Biochemist: A phenylalanine sits amid the basic side chains of this site, on a C2H2-type domain-containing protein from Mucoromycota. We have an 89-residue minibinder for it.

Target: MSSPLSTSDSQSPPSNLPPRVNSKVLACKWDGCSETFIILKDLVSHLHDDHVGRKKANYTCEWASCPRKGATQTSRFALITHLRSHTGEKPYDCKVPEHKNRFPN

Starting binder: QPSITSETIKVKLPNGKEIDIEINVLRTDTSVIVHIEIDFPNGAYIELNFTAKGIIHVKIKYPDGRTIEFETTNPKLVLRIIYRIILKQ

Backbone model:
């Protein structure tokens, strides 16, 4: 989609804003990719499916500005884990059950 | 610092096709996770994460694109699923 909101006539605020959820766009910064997402899970799934892939001889990070760009990772999982430094995904930090803090004092 | 140790295993089926297995151990300051990926000749795959609490996270993608994710504490269920997928190769 061409950038319909890049015109100089876009002085008005974003019209018809949705509820105050995070509407910040999450861009895939993999070389040659222009995909954008609203939900981090969708960006992560896109990375795994469309860039990381499977059954490759080598796995490399092609994220823009990555200090290790192009370097061979030890495995597919190693690349996936490394990409969390770019996406901010924290799949292991949110494992505390909600009801655990509801015991009577 | 997180660390990952990885190994790859190929298993040859009687029909000559190969299953690819990638075994990873992720060590962090707070946890150890064993991550296993199994790629089948027909394009199906299974991803397993074994946590220290005995919970196994299972993701399965079938050749038709259908995806199933669930958690279990029953490793026999996981083995039965792997067996059934092997039979379809």
């Amino acid at each position: 989609m061409s950038s319909p909101l890049s015109t100089s006539d876009s002085q008005s605020p974003p019209s018809n804003l949705p509820p105050r959820v995070n509407s910040k766009v999450l861009a895939c910064k993999w070389d040659g990719c222009s995909e954008t997402f609203i939900i981090l899970k969708d960006l992560v799934s896109h990375l795994h499916d469309d860039h990381v892939g499977r059954k490759k001889a080598n796995y490399t990070c092609e994220w823009a500005s990555c200090p290790r760009k192009g370097a061979t990772q030890t495995s597919r999982f190693a690349l996936i884990t490394h990409l969390r430094s770019h996406t901010g995904e924290k799949p292991y930090d949110c494992k505390v059950p909600e009801h655990k803090n509801r015991f009577p004092n | 610092q997180p660390s990952i140790t990885s190994e790859t295993i190929k298993v040859k089926l009687p029909n000559g096709k190969e299953i690819d297995i990638e075994i990873n151990v992720l060590r962090t300051d707070t946890s150890v996770i064993v991550h296993i990926e199994i790629d089948f000749p027909n394009g199906a795959y299974i991803e397993l994460n074994f946590t220290a609490k005995g919970i196994i996270h299972v993701k399965i993608k079938y050749p038709d694109g259908r995806t199933i994710e669930f958690e279990t504490t029953n490793p026999k269920l996981v083995l039965r699923i792997i067996y059934r997928i092997i039979l379809k190769q």

How do they meet?

Structural biologist: Every structure and binding effect here is computed, not measured. That phenylalanine, the target's helical F77, touches binder I4, N24, L26 and H35. Binder E37, D39 and E47 form salt bridges with target R54, with E37 and E47 also reaching R76. Binder S6 and N24 hydrogen-bond to target S75, and binder E22 to the backbone of R76 and F77.

Biochemist: The starting binder is our incumbent. Is H35R/H57F an upgrade?

Structural biologist: No, a large predicted downgrade. On strand 3, R35 keeps histidine's contact with target F77 but brings positive charge near R76 and R84, which may repel it. On strand 5, F57 gains packing against target Y92. The binder shifts, losing hydrogen bonds from E22 and N24.

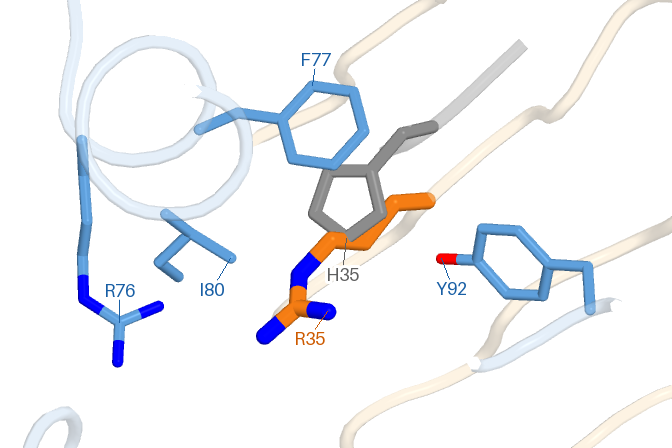
H35R near target R76, F77 and Y92, with the old side chain gray, the new one orange and target residues blue. These views use one predicted model apiece and draw its polar contacts as dashes; the text counts only contacts that most of the models share.

Biochemist: If I order E37P/Y45N, should it bind better or worse?

Structural biologist: Far worse, by prediction. Proline gives up E37's salt bridges to target R54 and R76, and probably strains strand 3. On strand 4, asparagine only grazes R54, where tyrosine packed against it.

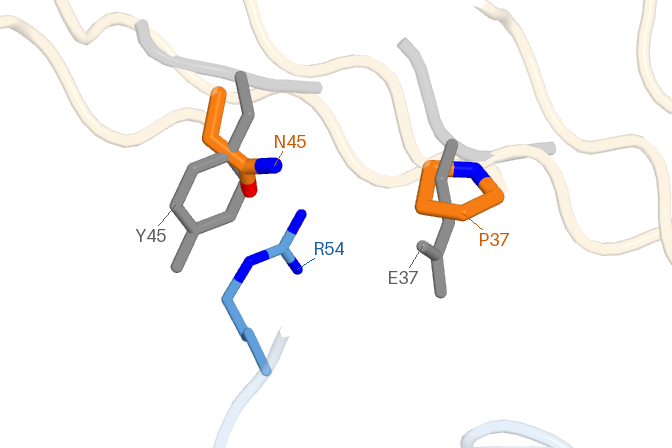
E37P/Y45N near target R54, with the old binder laid onto the new pose.

Biochemist: Any binding benefit from E22D/E37D?

Structural biologist: No predicted benefit, no harm. The shorter D37 still pairs with target R54 and R76. On strand 2, D22 loses glutamate's hold on target S75, R76 and F77, so those contacts look dispensable.

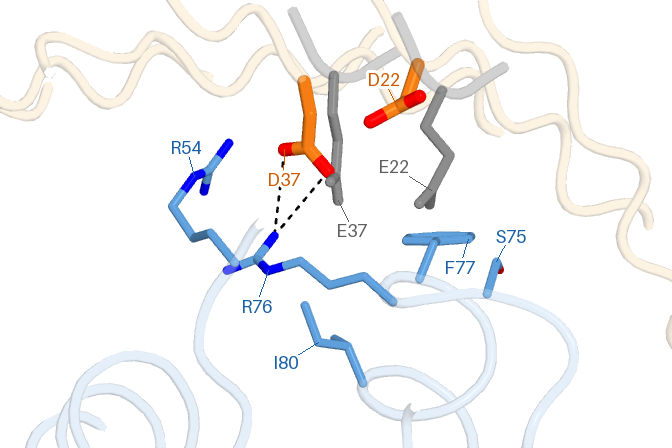
E22D/E37D near target R54, S75, R76 and F77.

Biochemist: Does E37K/D39E improve on the incumbent?

Structural biologist: No, it's a steep predicted downgrade. No reliable pose emerges, so the new contacts are unknown. Putting lysine where an acid paired with target R54 and R76 is the likelier problem, though E39 may contribute.

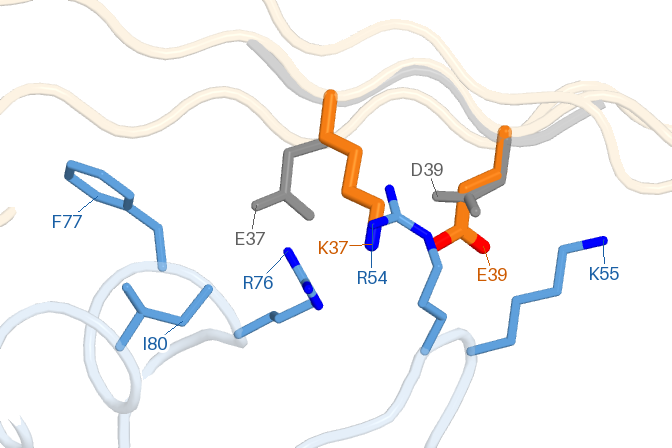
E37K/D39E laid onto the earlier design's pose, near target R54, K55 and R76.

Biochemist: Suppose I order D20E/E22P. Better or worse?

Structural biologist: Worse; predicted binding drops. D20 only brushed target K55, and neither new residue keeps a steady contact. The binder moves, losing its hydrogen bonds to target S75 and E37's bridge to R54. Since aspartate at 22 is tolerated, I suspect proline disturbs strand 2.

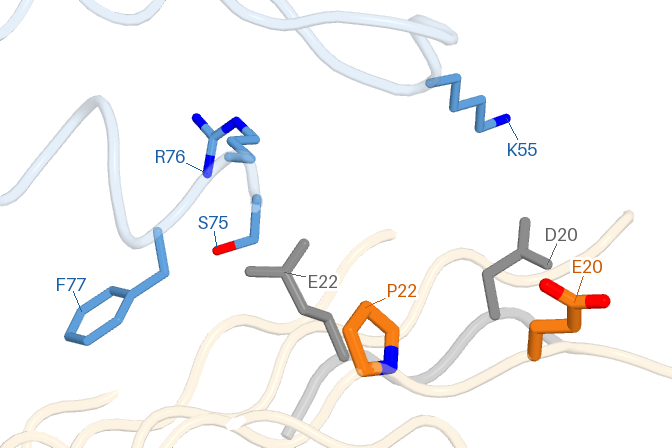
D20E/E22P near target K55, S75, R76 and F77.

Biochemist: Anything to gain from I4F/E22D/E47Q?

Structural biologist: Nothing, it's a serious predicted liability. On strand 1, F4 keeps isoleucine's contacts with target F77, A78 and T81 and adds T74, but the pose shifts. D22 disengages again, and neutral Q47 on strand 4 forfeits the bridges to target R54 and R76. Either added bulk or lost charge could be responsible.

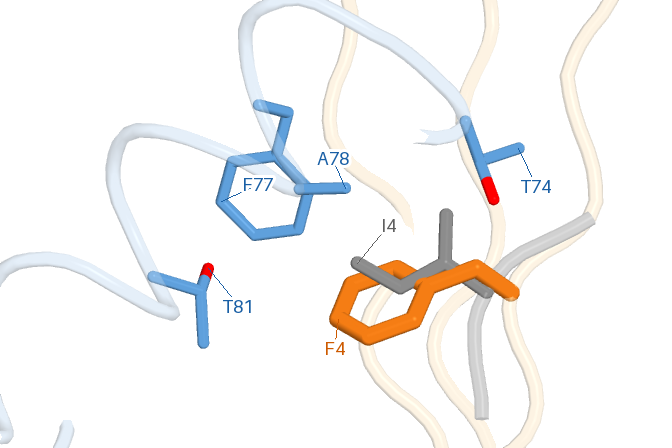
I4F near target T74, F77, A78 and T81.

Biochemist: Is I4N/D39W a step up?

Structural biologist: It's a long step down in the predictions. Polar N4 leaves the target patch around F77 that isoleucine covered. W39 rests against target R54 but cannot replace aspartate's salt bridge, and the K55 contact goes.

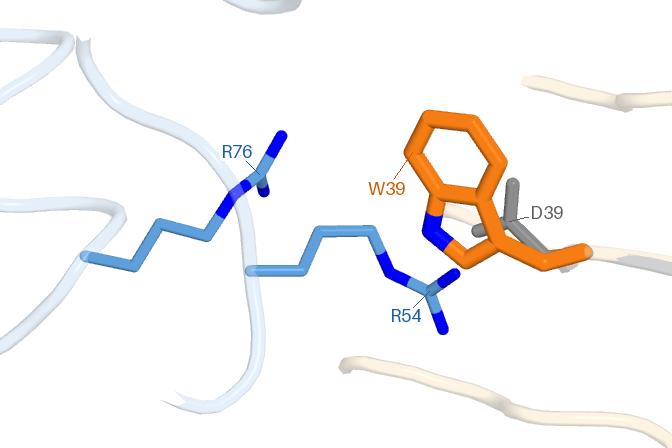
D39W near target R54 and R76, with the old binder laid onto the new pose.

Biochemist: Would an order of I4L/Y45L bind better or worse?

Structural biologist: Much worse is the prediction, with no trustworthy pose to inspect. Both positions stay hydrophobic, so shape may matter: isoleucine's branching beside target F77, or a flat ring against R54.

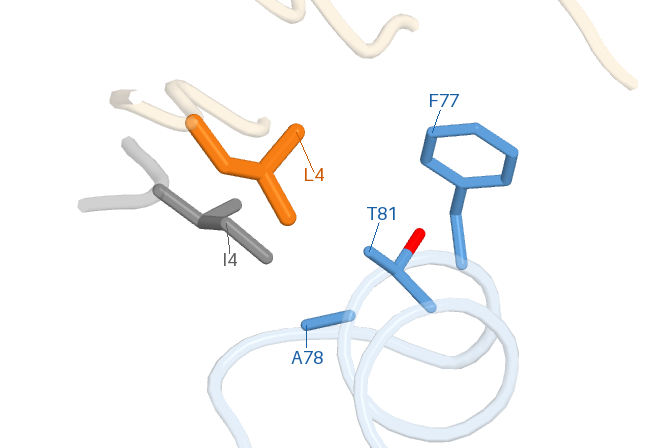
I4L near target F77, A78 and T81.

Biochemist: Does binding benefit from S6H/E22H?

Structural biologist: No predicted gain or loss. H6 trades serine's hydrogen bond to target S75 for packing, while H22 loses steady contact. In the shifted pose, binder N49 hydrogen-bonds to target Y92, perhaps compensating.

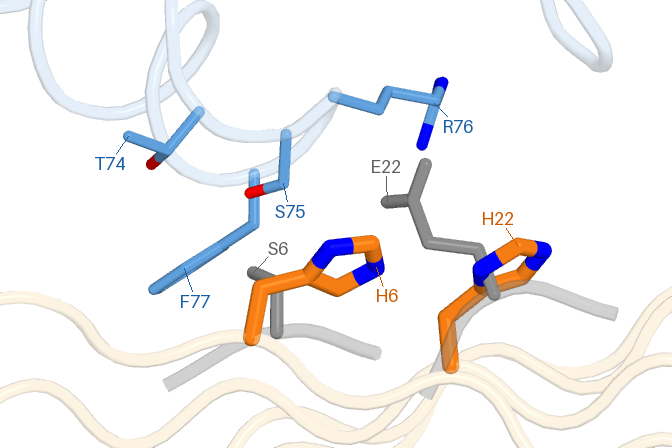
S6H/E22H near target T74, S75, R76 and F77.

Biochemist: Is S6H/L26M an upgrade?

Structural biologist: No, a predicted sideways move. H6 lies against target S75 and hydrogen-bonds to the T74 backbone. On strand 2, M26 keeps leucine's contact with target F77 but loses Y92. Binder E22's backbone hydrogen bonds to the target go too, again at little apparent cost.

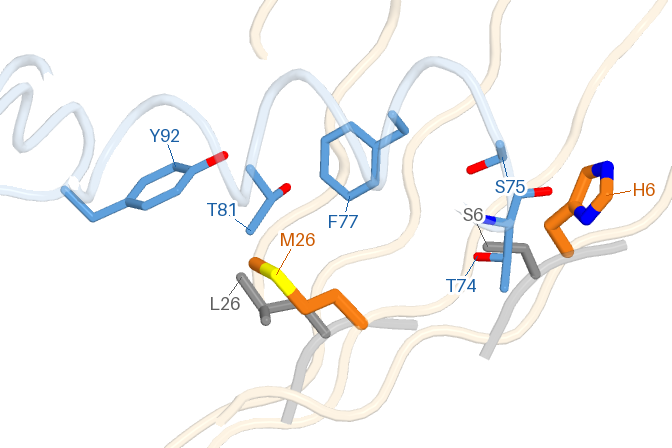
S6H/L26M near target T74, S75, F77 and Y92.

Biochemist: I'm considering ordering Y45W/E47D/H57F. Better or worse?

Structural biologist: Better; predicted binding improves, and this candidate becomes the incumbent. W45 offers target R54 a broader ring, which suits arginine's flat, charged end. D47 keeps the bridges to R54 and R76. F57 reaches target Y92, unlike histidine, and binder N49 joins it as the pose shifts, though E37 lets go of R54. H57F also appeared in a much poorer candidate, so no single edit earns the credit.

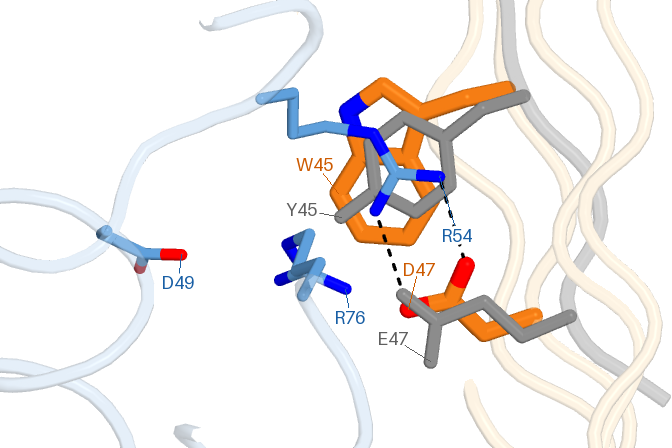
Y45W/E47D near target D49, R54 and R76.

Biochemist: On that new incumbent, any benefit from I4R/E37D/I38Y?

Structural biologist: None; it's a major predicted liability. R4 still touches target F77, A78 and T81, but puts charge on a largely nonpolar patch. D37 bridges target R54 as well as R76, while Y38 loses isoleucine's faint touch on R54. Binder S6 and D20 lose their links to target S75 and K55. E37D was tolerated earlier, so I suspect the other edits.

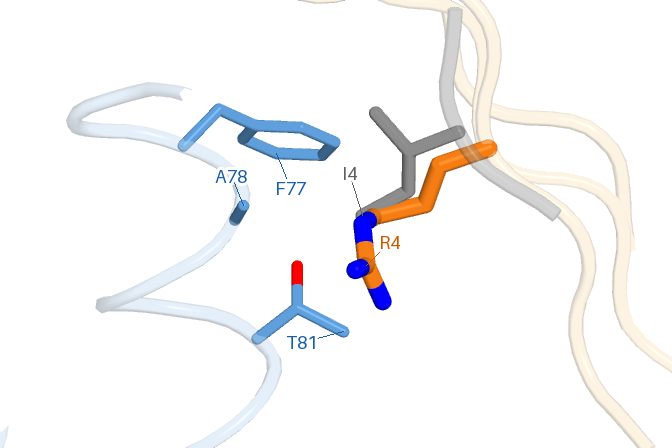
I4R near target F77, A78 and T81.

Biochemist: Does T8R/N49S outdo the incumbent?

Structural biologist: Yes, it's a predicted upgrade, and both edits carry forward. R8 skims target K56, A57, Y59, T74 and S75, where threonine had no steady contact. The smaller S49 preserves asparagine's hydrogen bond and packing with target Y92. Binder E22 regains its hydrogen bond to the target's R76 backbone. These modest changes don't clearly explain the gain.

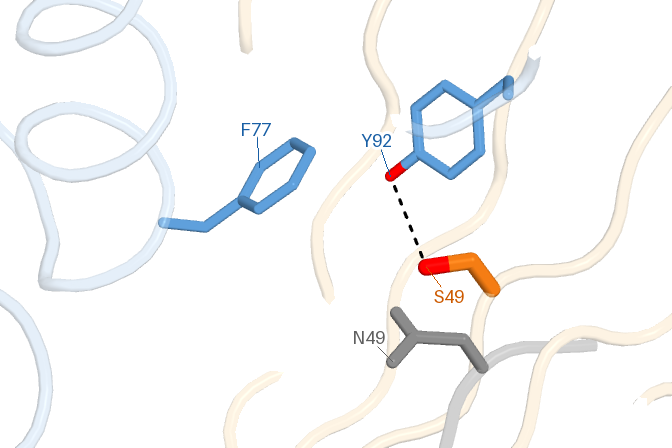
N49S near target F77 and Y92.

Biochemist: If I order H35R/E71A, is it better or worse?

Structural biologist: Neither, predicted binding is about the same. R35 still touches target F77, with its charge near R76. On strand 6, A71 exchanges glutamate's bridge to target K95 for contact with P97. The pose shifts, and binder I4 leaves F77. Arginine at 35 is tolerated here, so its cost probably depends on its surroundings.

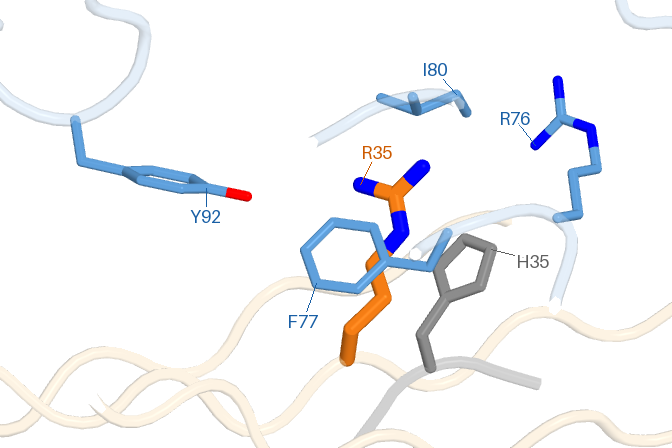
H35R near target R76, F77, I80 and Y92.

Biochemist: Any benefit from A52S/E71A?

Structural biologist: Neither help nor harm is predicted. Binder loop position 52 has no steady target contact before or after. A71 drops the bridge to target K95 with nothing replacing it, suggesting that bridge contributes little.

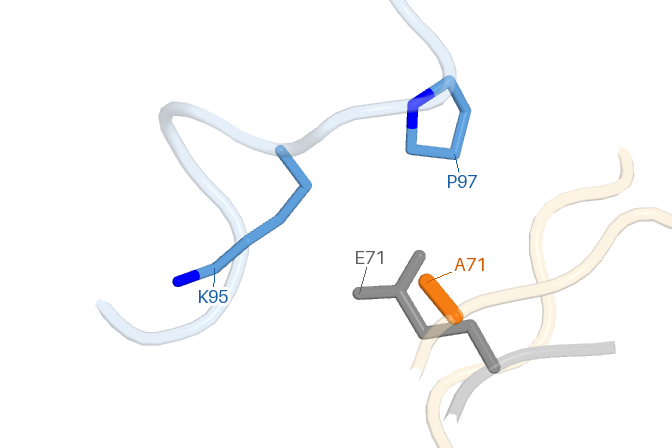
E71A near target K95 and P97.

Biochemist: Is T28E/H35R/E71A an upgrade?

Structural biologist: No, it's level in the predictions. E28, like threonine, makes no steady target contact. R35 again sits on target F77 near R76, and A71 loses K95. Binder I4 slips off F77, while L26 picks up target T81, perhaps offsetting that.

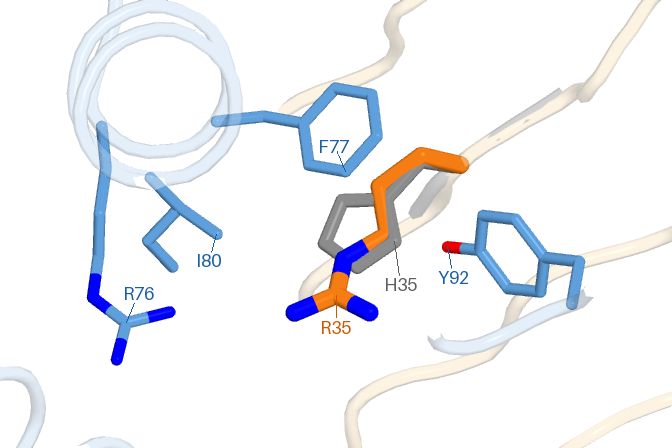
H35R beside target R76, F77, I80 and Y92.

Biochemist: Which design comes out best?

Structural biologist: The one carrying T8R/Y45W/E47D/N49S/H57F. It is predicted to bind better than the start, with a confidently modelled interface.

Final binder: QPSITSERIKVKLPNGKEIDIEINVLRTDTSVIVHIEIDFPNGAWIDLSFTAKGIIFVKIKYPDGRTIEFETTNPKLVLRIIYRIILKQ

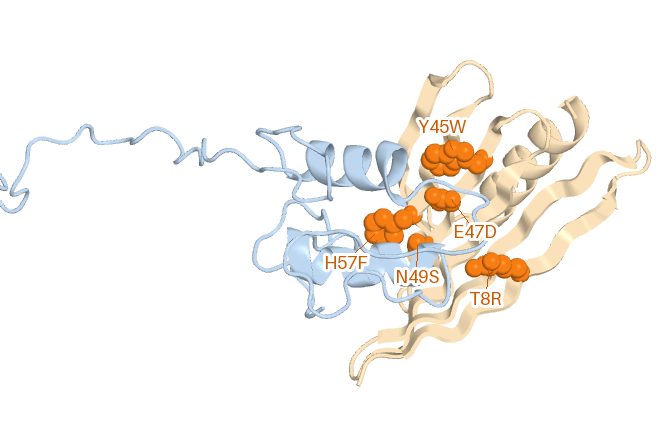
The whole final complex, with the target pale blue, the binder pale orange and side chains that differ from the start as orange spheres.

Biochemist: So what does this target want from a binder?

Structural biologist: The predictions favor acids at binder 37, 39 and 47 facing the target's R54 and R76 patch, with an aromatic ring at 45 against R54. They favor isoleucine at 4 on target F77, A78 and T81, with binder N24, L26 and H35 also around F77. At target Y92, the best design uses I33, phenylalanine at 57 and a small hydrogen-bonding residue at 49. Binder 6, 22 and 71 allow more freedom.

The predictions disfavor removing or reversing those acidic charges, losing the ring at 45, replacing I4 and putting proline in the contact strands. The edits always came in groups, so each single-position preference remains an inference.